# Changing a minibinder against a Bacteroidota DinB-like protein

The target was a DinB-like domain-containing protein from Bacteroidota.

Target sequence: MIQQIDRVRKTRQYVLDKIRPLSTEQWNLVPHGFNNNIVWNFAHMIAAQQGICYLRAGETMQIEESFYHLYKPGTKPTQFVGPEEIQVIKSLFFTTLDSLETDLKQSAFAGYQPWTTRYGVEIHNIQETLHFLLYHEGLHAGIITAMKNIVSH

Starting binder: QSDPFLQEQLALLEANLKELRAALKDDGAFIAEGKTPEERKKRREQVPHYQKAKGQVKYAKLQAKYNGDAEAQKRADAAEKKFLDIFGGFLRQ

Co-folded model of the target and the binder:
Amino acid sequence: MIQQIDRVRKTRQYVLDKIRPLSTEQWNLVPHGFNNNIVWNFAHMIAAQQGICYLRAGETMQIEESFYHLYKPGTKPTQFVGPEEIQVIKSLFFTTLDSLETDLKQSAFAGYQPWTTRYGVEIHNIQETLHFLLYHEGLHAGIITAMKNIVSH
Amino acid sequence: QSDPFLQEQLALLEANLKELRAALKDDGAFIAEGKTPEERKKRREQVPHYQKAKGQVKYAKLQAKYNGDAEAQKRADAAEKKFLDIFGGFLRQ
């Protein structure tokens, strides 16, 4: 389980390094044919990790409820996200992984409720969730990388 | 060239501005109780309705410019003017 968190951390660092040079405006632009932007996908990786790990276990999330509701599955951008808020999101990108690692060591996810992903994959416990999390992180990292190339031109 | 995302964002912004005065009940009083224009500006920045409207205006203008959509740009500019008129009133004393 700790090895999976390290893999997620490395994926998130790679994504951040790729998009770090972008202007605040570029984080916010919705490219043609898309319904969201880089900042939404970046924050969504945090919200989704919290939802599938904590809410599915009946545990309190380690992000604000208002943050989750802005970026949970099915949402999209509605407002310009400023540079100060982007810095907060960048911090949450890693602090939420540190907290997840701590809570895993404390066996906090015993109440995990089985569910089926939109891809038809059944998830029964926190261990299976961490494997799915790697897949989900890779999916959104790929989307962010593609958006970066579009908005940089 | 009507981008569905941008059209939805403009409609949401226009609807919010239309209802904004009613939504500002206690917030308007809070802003107006500031003793100087500078204090009223500071109070305005703390108001969620102000921040939401400000963010929506900035977003619509950015996206309309990126899309090269002249009609969307006109709508975003008109919305900005309405936003400034609504919130500028609290600074005039």
């Amino acid at each position: 389980m700790i090895q999976q968190i390290d893999r997620v951390r490395k994926t998130r660092q790679y994504v951040l390094d790729k998009i770090r040079p972008l202007s605040t405006e570029q984080w916010n632009l919705v490219p043609h044919g898309f319904n969201n932007n880089i900042v939404w996908n970046f924050a969504h990786m945090i919200a989704a990790q919290q939802g599938i790990c904590y809410l599915r276990a009946g545990e309190t999330m380690q992000i604000e409820e208002s943050f989750y509701h802005l970026y949970k599955p099915g949402t999209k951008p509605t407002q310009f996200v400023g540079p100060e808020e982007i810095q907060v999101i960048k911090s949450l990108f890693f602090t939420t992984l540190d907290s997840l690692e701590t809570d895993l060591k404390q066996s906090a996810f015993a109440g995990y409720q089985p569910w089926t992903t939109r891809y038809g994959v059944e998830i029964h416990n926190i261990q299976e969730t961490l494997h799915f999390l790697l897949y989900h992180e890779g999916l959104h990292a790929g989307i962010i990388t593609a958006m970066k190339n579009i908005v940089s031109h | 060239q009507s981008d569905p995302f941008l059209q939805e964002q403009l409609a949401l912004l226009e609807a919010n501005l239309k209802e904004l005065r009613a939504a500002l009940k206690d917030d308007g009083a809070f802003i107006a109780e500031g003793k100087t224009p500078e204090e009223r500006k500071k109070r305005r920045e703390q108001v969620p309705h102000y921040q939401k409207a400000k963010g929506q205006v900035k977003y619509a203008k950015l996206q309309a410019k990126y899309n090269g959509d002249a009609e969307a740009q006109k709508r975003a500019d008109a919305a900005e003017k309405k936003f400034l008129d609504i919130f500028g009133g609290f600074l005039r004393q």

All structures and binding effects here were predicted from modelled interfaces, not measured.

## 1. Q63W, N67Y and G68K

In the binder's helix 3, Q63 lay against target V30 and hydrogen-bonded to its backbone, while N67 and the loop residue G68 had no lasting contacts. Changing all three was predicted to weaken binding greatly, so the starting design stayed. The variant had no reliable docked position. Possibly the bulky tryptophan lacked room beside binder Y59, one helical turn away.

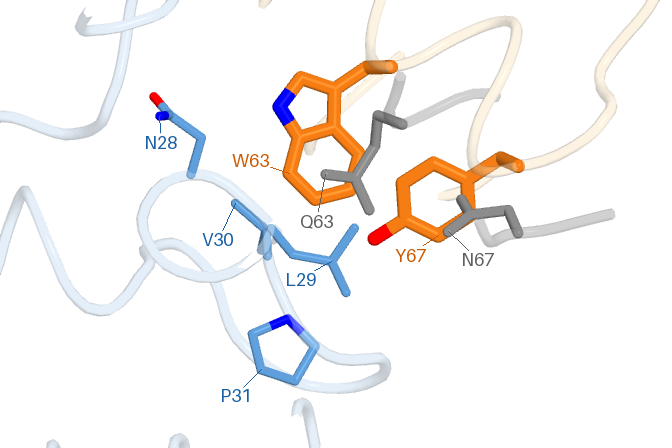
Q63W and N67Y near target N28 to P31, with old side chains gray, new ones orange and target residues blue. Dashes in these pictures mark polar contacts in a single prediction; the description keeps to bonds found in a majority of the models.

## 2. Y59A and Q63W

This variant paired the same tryptophan with removal of the Y59 ring, which had hydrogen-bonded to target N37 and the N28 backbone and touched P77 through F80. It was predicted to bind far worse than the start and was dropped. No convincing complex emerged, suggesting that tryptophan alone could not make up for such a well-connected tyrosine.

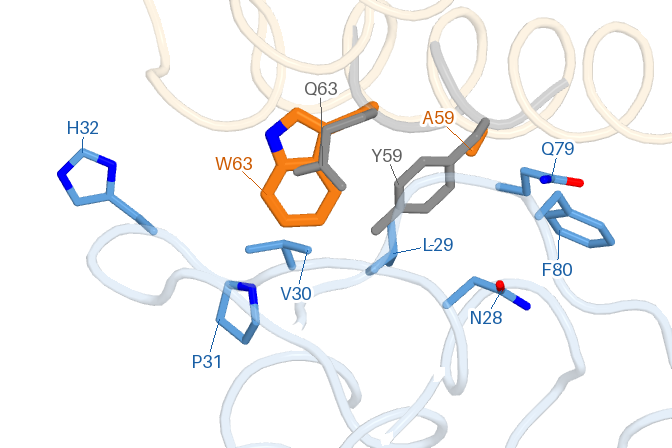
Y59A and Q63W overlaid on the earlier pose, near target N28, V30, Q79 and F80.

## 3. Y59A, Q63W and N67Y

Here Y59, which spanned two target loops, and Q63, on target V30, changed together with the unengaged N67. The combination was predicted to improve binding and became the best design so far.

A59 kept contact with target Q79 and F80. W63 took over much of the old tyrosine's role, hydrogen-bonding to the target's N28 backbone and resting on V30, P77 and T78. Y67 supplied the bond to the V30 backbone formerly made by Q63 and leaned on target H32. Elsewhere, binder L62 gained target N28, and binder F5 traded target P77 for K76.

Only N67Y separated this from variant 2, so it made the difference in this background. The three probably cooperated, with alanine opening space, tryptophan filling it and tyrosine restoring a lost hydrogen bond.

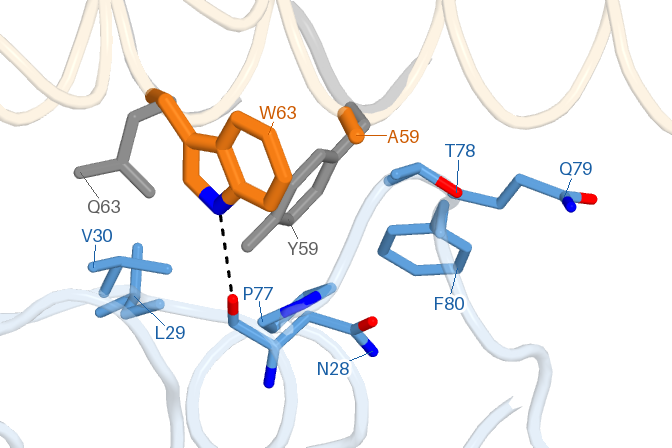
Y59A and Q63W beside target N28 to V30 and P77 to F80.

## 4. D3A, F5W and Y67S

The binder's loop residue D3 grazed target H32 and G33, F5 in helix 1 touched target V30, N35 and K76, and Y67 held V30 and H32. These replacements were predicted to impair binding severely and were not kept. The binder could not be placed with confidence. Serine was probably too short to do the tyrosine's job, although the other changes may have contributed.

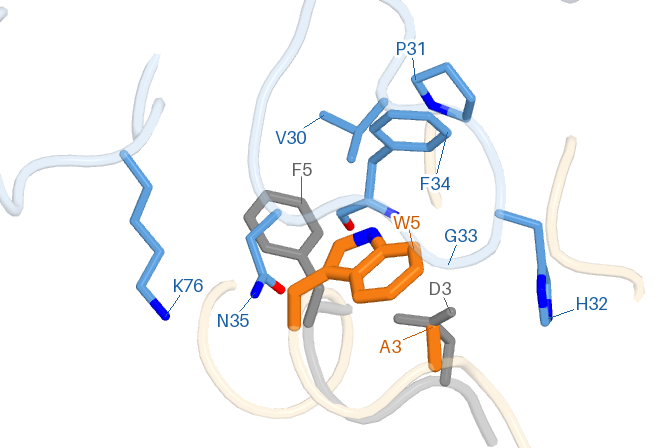
F5W and D3A overlaid on the earlier pose, near target V30 to N35 and K76.

## 5. Q51R and K58E

Both changes fell in helix 3, where Q51 brushed target Q79 and K58 rested on target F80. The variant was predicted to bind better, and both were carried forward. R51 and E58 made the same contacts as their predecessors, leaving the gain unexplained. Altered charge interactions, within the binder or with the target, were one possibility.

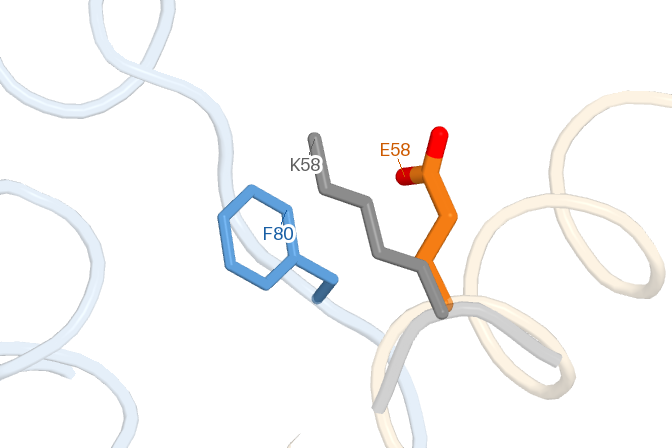
K58E next to target F80.

## 6. R51Y, A59I and W63L

R51 skimmed target Q79, A59 sat against Q79 and F80, and W63 bridged the target loops carrying V30 and P77. Predicted binding was much worse after these changes, which were discarded. No dependable binding mode remained. Leucine lacks both the broad ring and the NH donor of tryptophan's side chain, and the branched isoleucine may have fitted poorly.

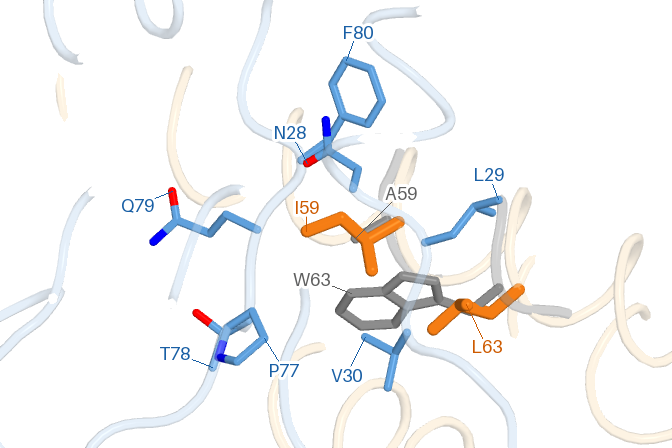
W63L and A59I overlaid on the earlier pose, near target N28 to V30 and P77 to F80.

## 7. D27E and V47N

Neither binder D27, in helix 1, nor V47, in a loop, touched the target consistently. The pair was predicted to weaken binding sharply and was left behind. The docking became uncertain, for reasons the contacts did not reveal.

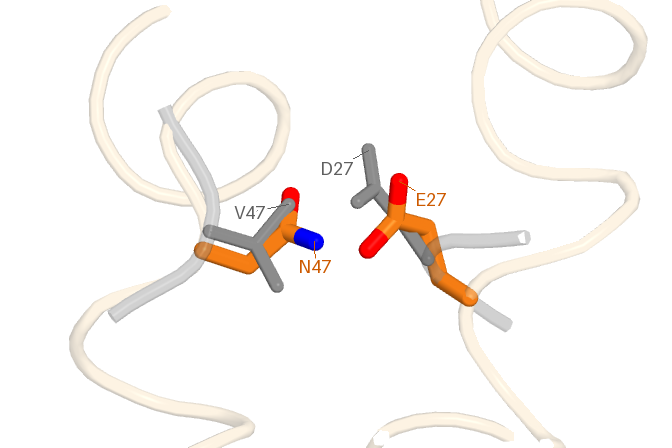
D27E and V47N overlaid on the earlier pose, with no target residue close enough to draw.

## 8. K52Y, G55M and L62R

Along helix 3, K52 touched target Q79, G55 shared a backbone-to-backbone hydrogen bond with F80, and L62 nestled among target E25, N28, L29 and F80. This variant was predicted to bind far worse and was rejected. It found no clear seat on the target. A side chain at 55 may have kept the backbones apart, while arginine would have put a charge against the nonpolar L29 and F80.

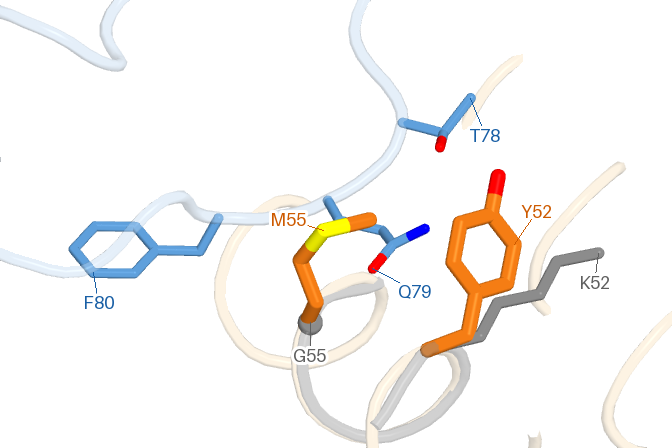
K52Y and G55M overlaid on the earlier pose, near target T78, Q79 and F80.

## 9. G89P and L91V

These positions in the binder's helix 4 had no regular target partners. Changing them was predicted to impair binding heavily, so the best design so far stood. The new residues made no steady contacts either, but binder Y67 lost its contact with target H32. Proline and valine both suit helices poorly, so a disturbed helix 4 may have shifted the interface indirectly.

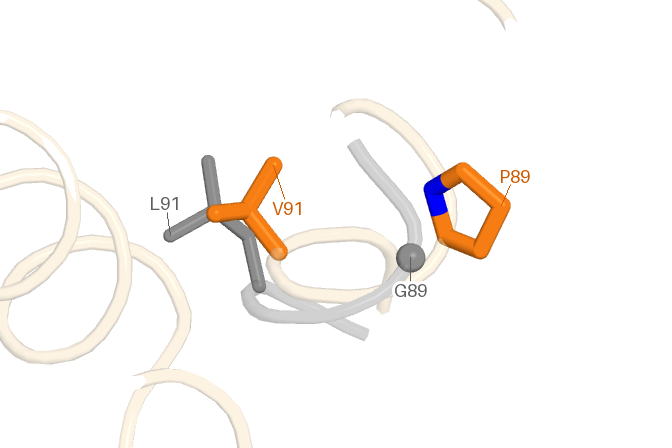
G89P and L91V, with no target residue within drawing range.

## 10. G55I and Y67M

Binder G55 and Y67 hydrogen-bonded to the target backbone at F80 and V30, respectively. Replacing both was predicted to weaken binding greatly, and neither change stayed. No trustworthy complex was obtained. Isoleucine plausibly blocked the close approach that glycine allowed, and methionine had no hydroxyl to offer V30.

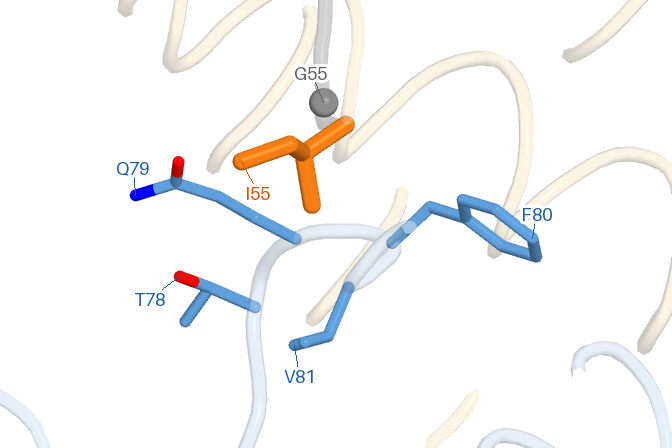
G55I overlaid on the earlier pose, near target T78 to V81.

## 11. E58D, L62V and Y66I

In helix 3, E58 touched target F80, Y66 touched target L29, and L62 reached both. The variant was predicted to bind much worse and was set aside. Its placement was unresolved. All three replacements were shorter and less helix-friendly, so they may have loosened both the helix and its cover over this nonpolar patch.

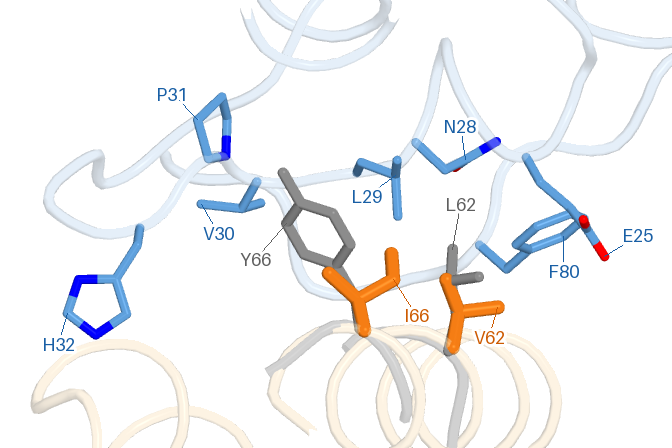
Y66I and L62V overlaid on the earlier pose, near target E25, N28, L29 and F80.

## 12. A23L and Y67N

A23 in helix 1 had no persistent target contact, whereas Y67 engaged target V30 and H32. The changes were predicted to impair binding severely and were dropped. With no reliable complex to inspect, the likeliest explanation was that asparagine lacked tyrosine's reach and ring, though A23L could also have disturbed the fold.

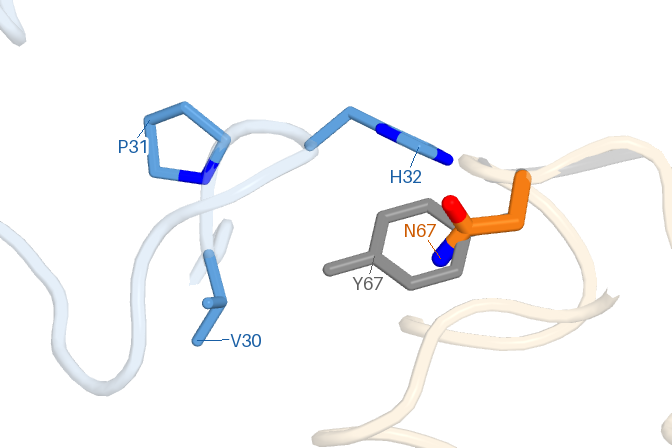
Y67N overlaid on the earlier pose, near target V30, P31 and H32.

## 13. F5Y, E8Q and Q9R

In helix 1, F5 lay on target V30, N35 and K76, E8 formed a salt bridge with K76, and Q9 touched target T78. This set was predicted to bind far worse and was not adopted. Y5 retained only N35, while Q8 and R9 merely grazed target K76 and P77, respectively. Removing a negative charge and adding a positive one near the target's lysine probably compounded the loss of packing.

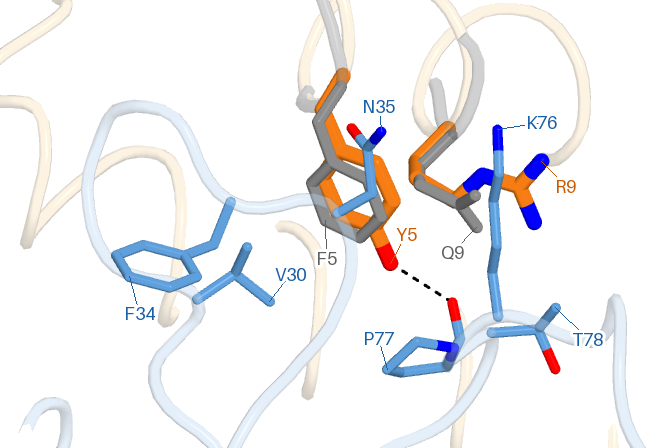
F5Y and Q9R near target V30, N35 and K76 to T78.

## 14. V47N and G68K

Both binder positions lay in loops and lacked stable target contacts. Together, the changes were predicted to strengthen binding, giving a new best design so far. Neither N47 nor K68 engaged the target steadily, so the contacts offered no explanation. Each had appeared in a much poorer variant (7 and 1), a reminder that a losing combination does not condemn every change in it.

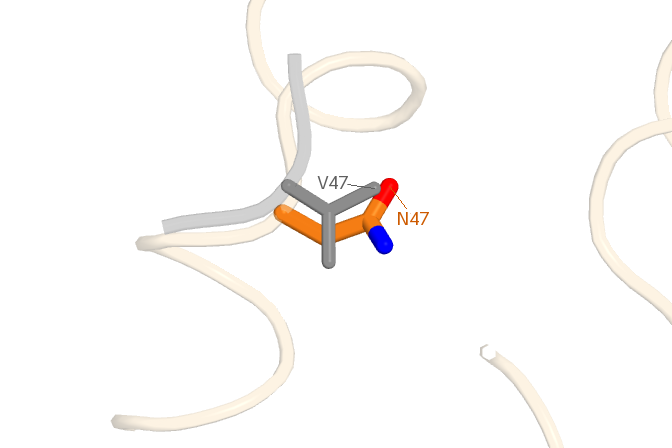
V47N, with no target residue near enough to show.

## 15. Q56S and Y66Q

In helix 3, Q56 lightly touched target T78 and Q79, and Y66 rested on target L29. The variant was predicted to bind much worse and was discarded.

Yet S56 hydrogen-bonded to the T78 backbone, and Q66 bonded to the target's V30 backbone while still touching L29. Binder Q9 swapped T78 for a bond to the target's P77 backbone, and binder L12 picked up T78. These contacts did not explain the loss. Perhaps the new bonds, which must compete with water, were worth less than the aromatic ring.

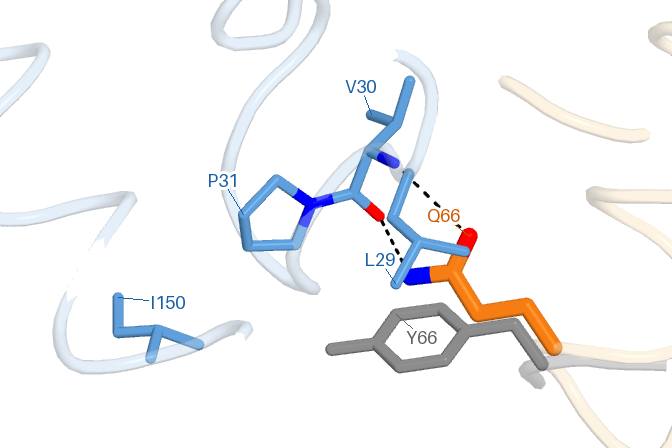
Y66Q near target L29, V30, P31 and I150.

## 16. Q56Y and L62H

Binder Q56 only skimmed target T78 and Q79, while L62 sat among E25, N28, L29 and F80. Putting rings at both positions was predicted to weaken binding sharply, and neither was kept. The binder had no well-defined position. The flatter, more polar histidine may have suited leucine's site poorly, or tyrosine may have crowded the target loop.

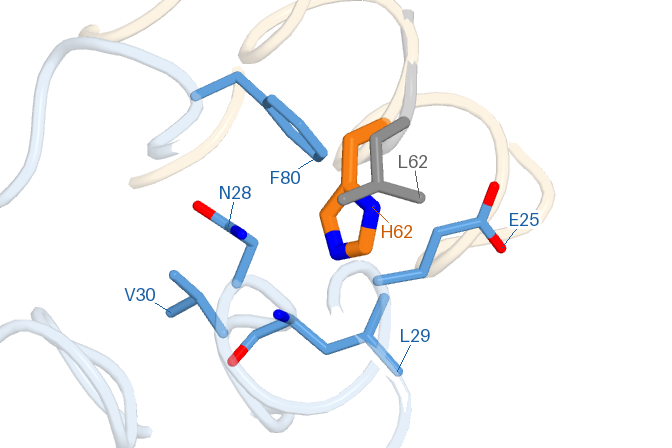
L62H overlaid on the earlier pose, near target E25, N28, L29 and F80.

## The final design and what the target favors

The best design overall was variant 14, carrying V47N, Q51R, K58E, Y59A, Q63W, N67Y and G68K. Its interface was modelled with confidence, and it was predicted to bind far better than the start.

Final binder: QSDPFLQEQLALLEANLKELRAALKDDGAFIAEGKTPEERKKRREQNPHYRKAKGQVEAAKLWAKYYKDAEAQKRADAAEKKFLDIFGGFLRQ

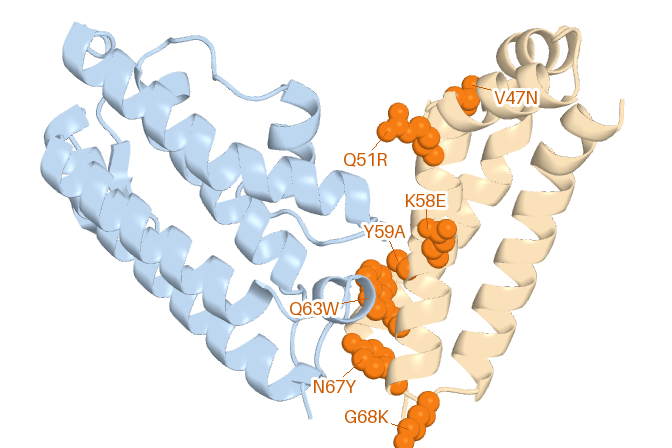
The final complex, with the target pale blue, the binder pale orange and side chains that differ from the start as orange spheres.

The predictions favored a binder whose helix 3 lay across target E25 to H32 and P77 to F80. At its center were a small A59, a broad W63 bonding to the target's N28 backbone, and Y67 reaching the V30 backbone and H32, which were best treated as a set. Around them, the favored design kept glycine at 55 for a backbone bond to target F80, leucine at 62 on L29 and F80, and an aromatic ring at 66 on L29. The long side chains of K52 and E58 rested on target Q79 and F80. Helix 1 added F5 on target V30 and N35, an acidic E8 for K76, and Q9 on T78.

The predictions disfavored variants with bulk at 55, polar or shorter residues at 62, leucine at 63, loss of tyrosine at 66 or 67, a more positive helix 1, or poor helix formers in helix 4. Each of these came with other changes, so the individual blame remains an inference.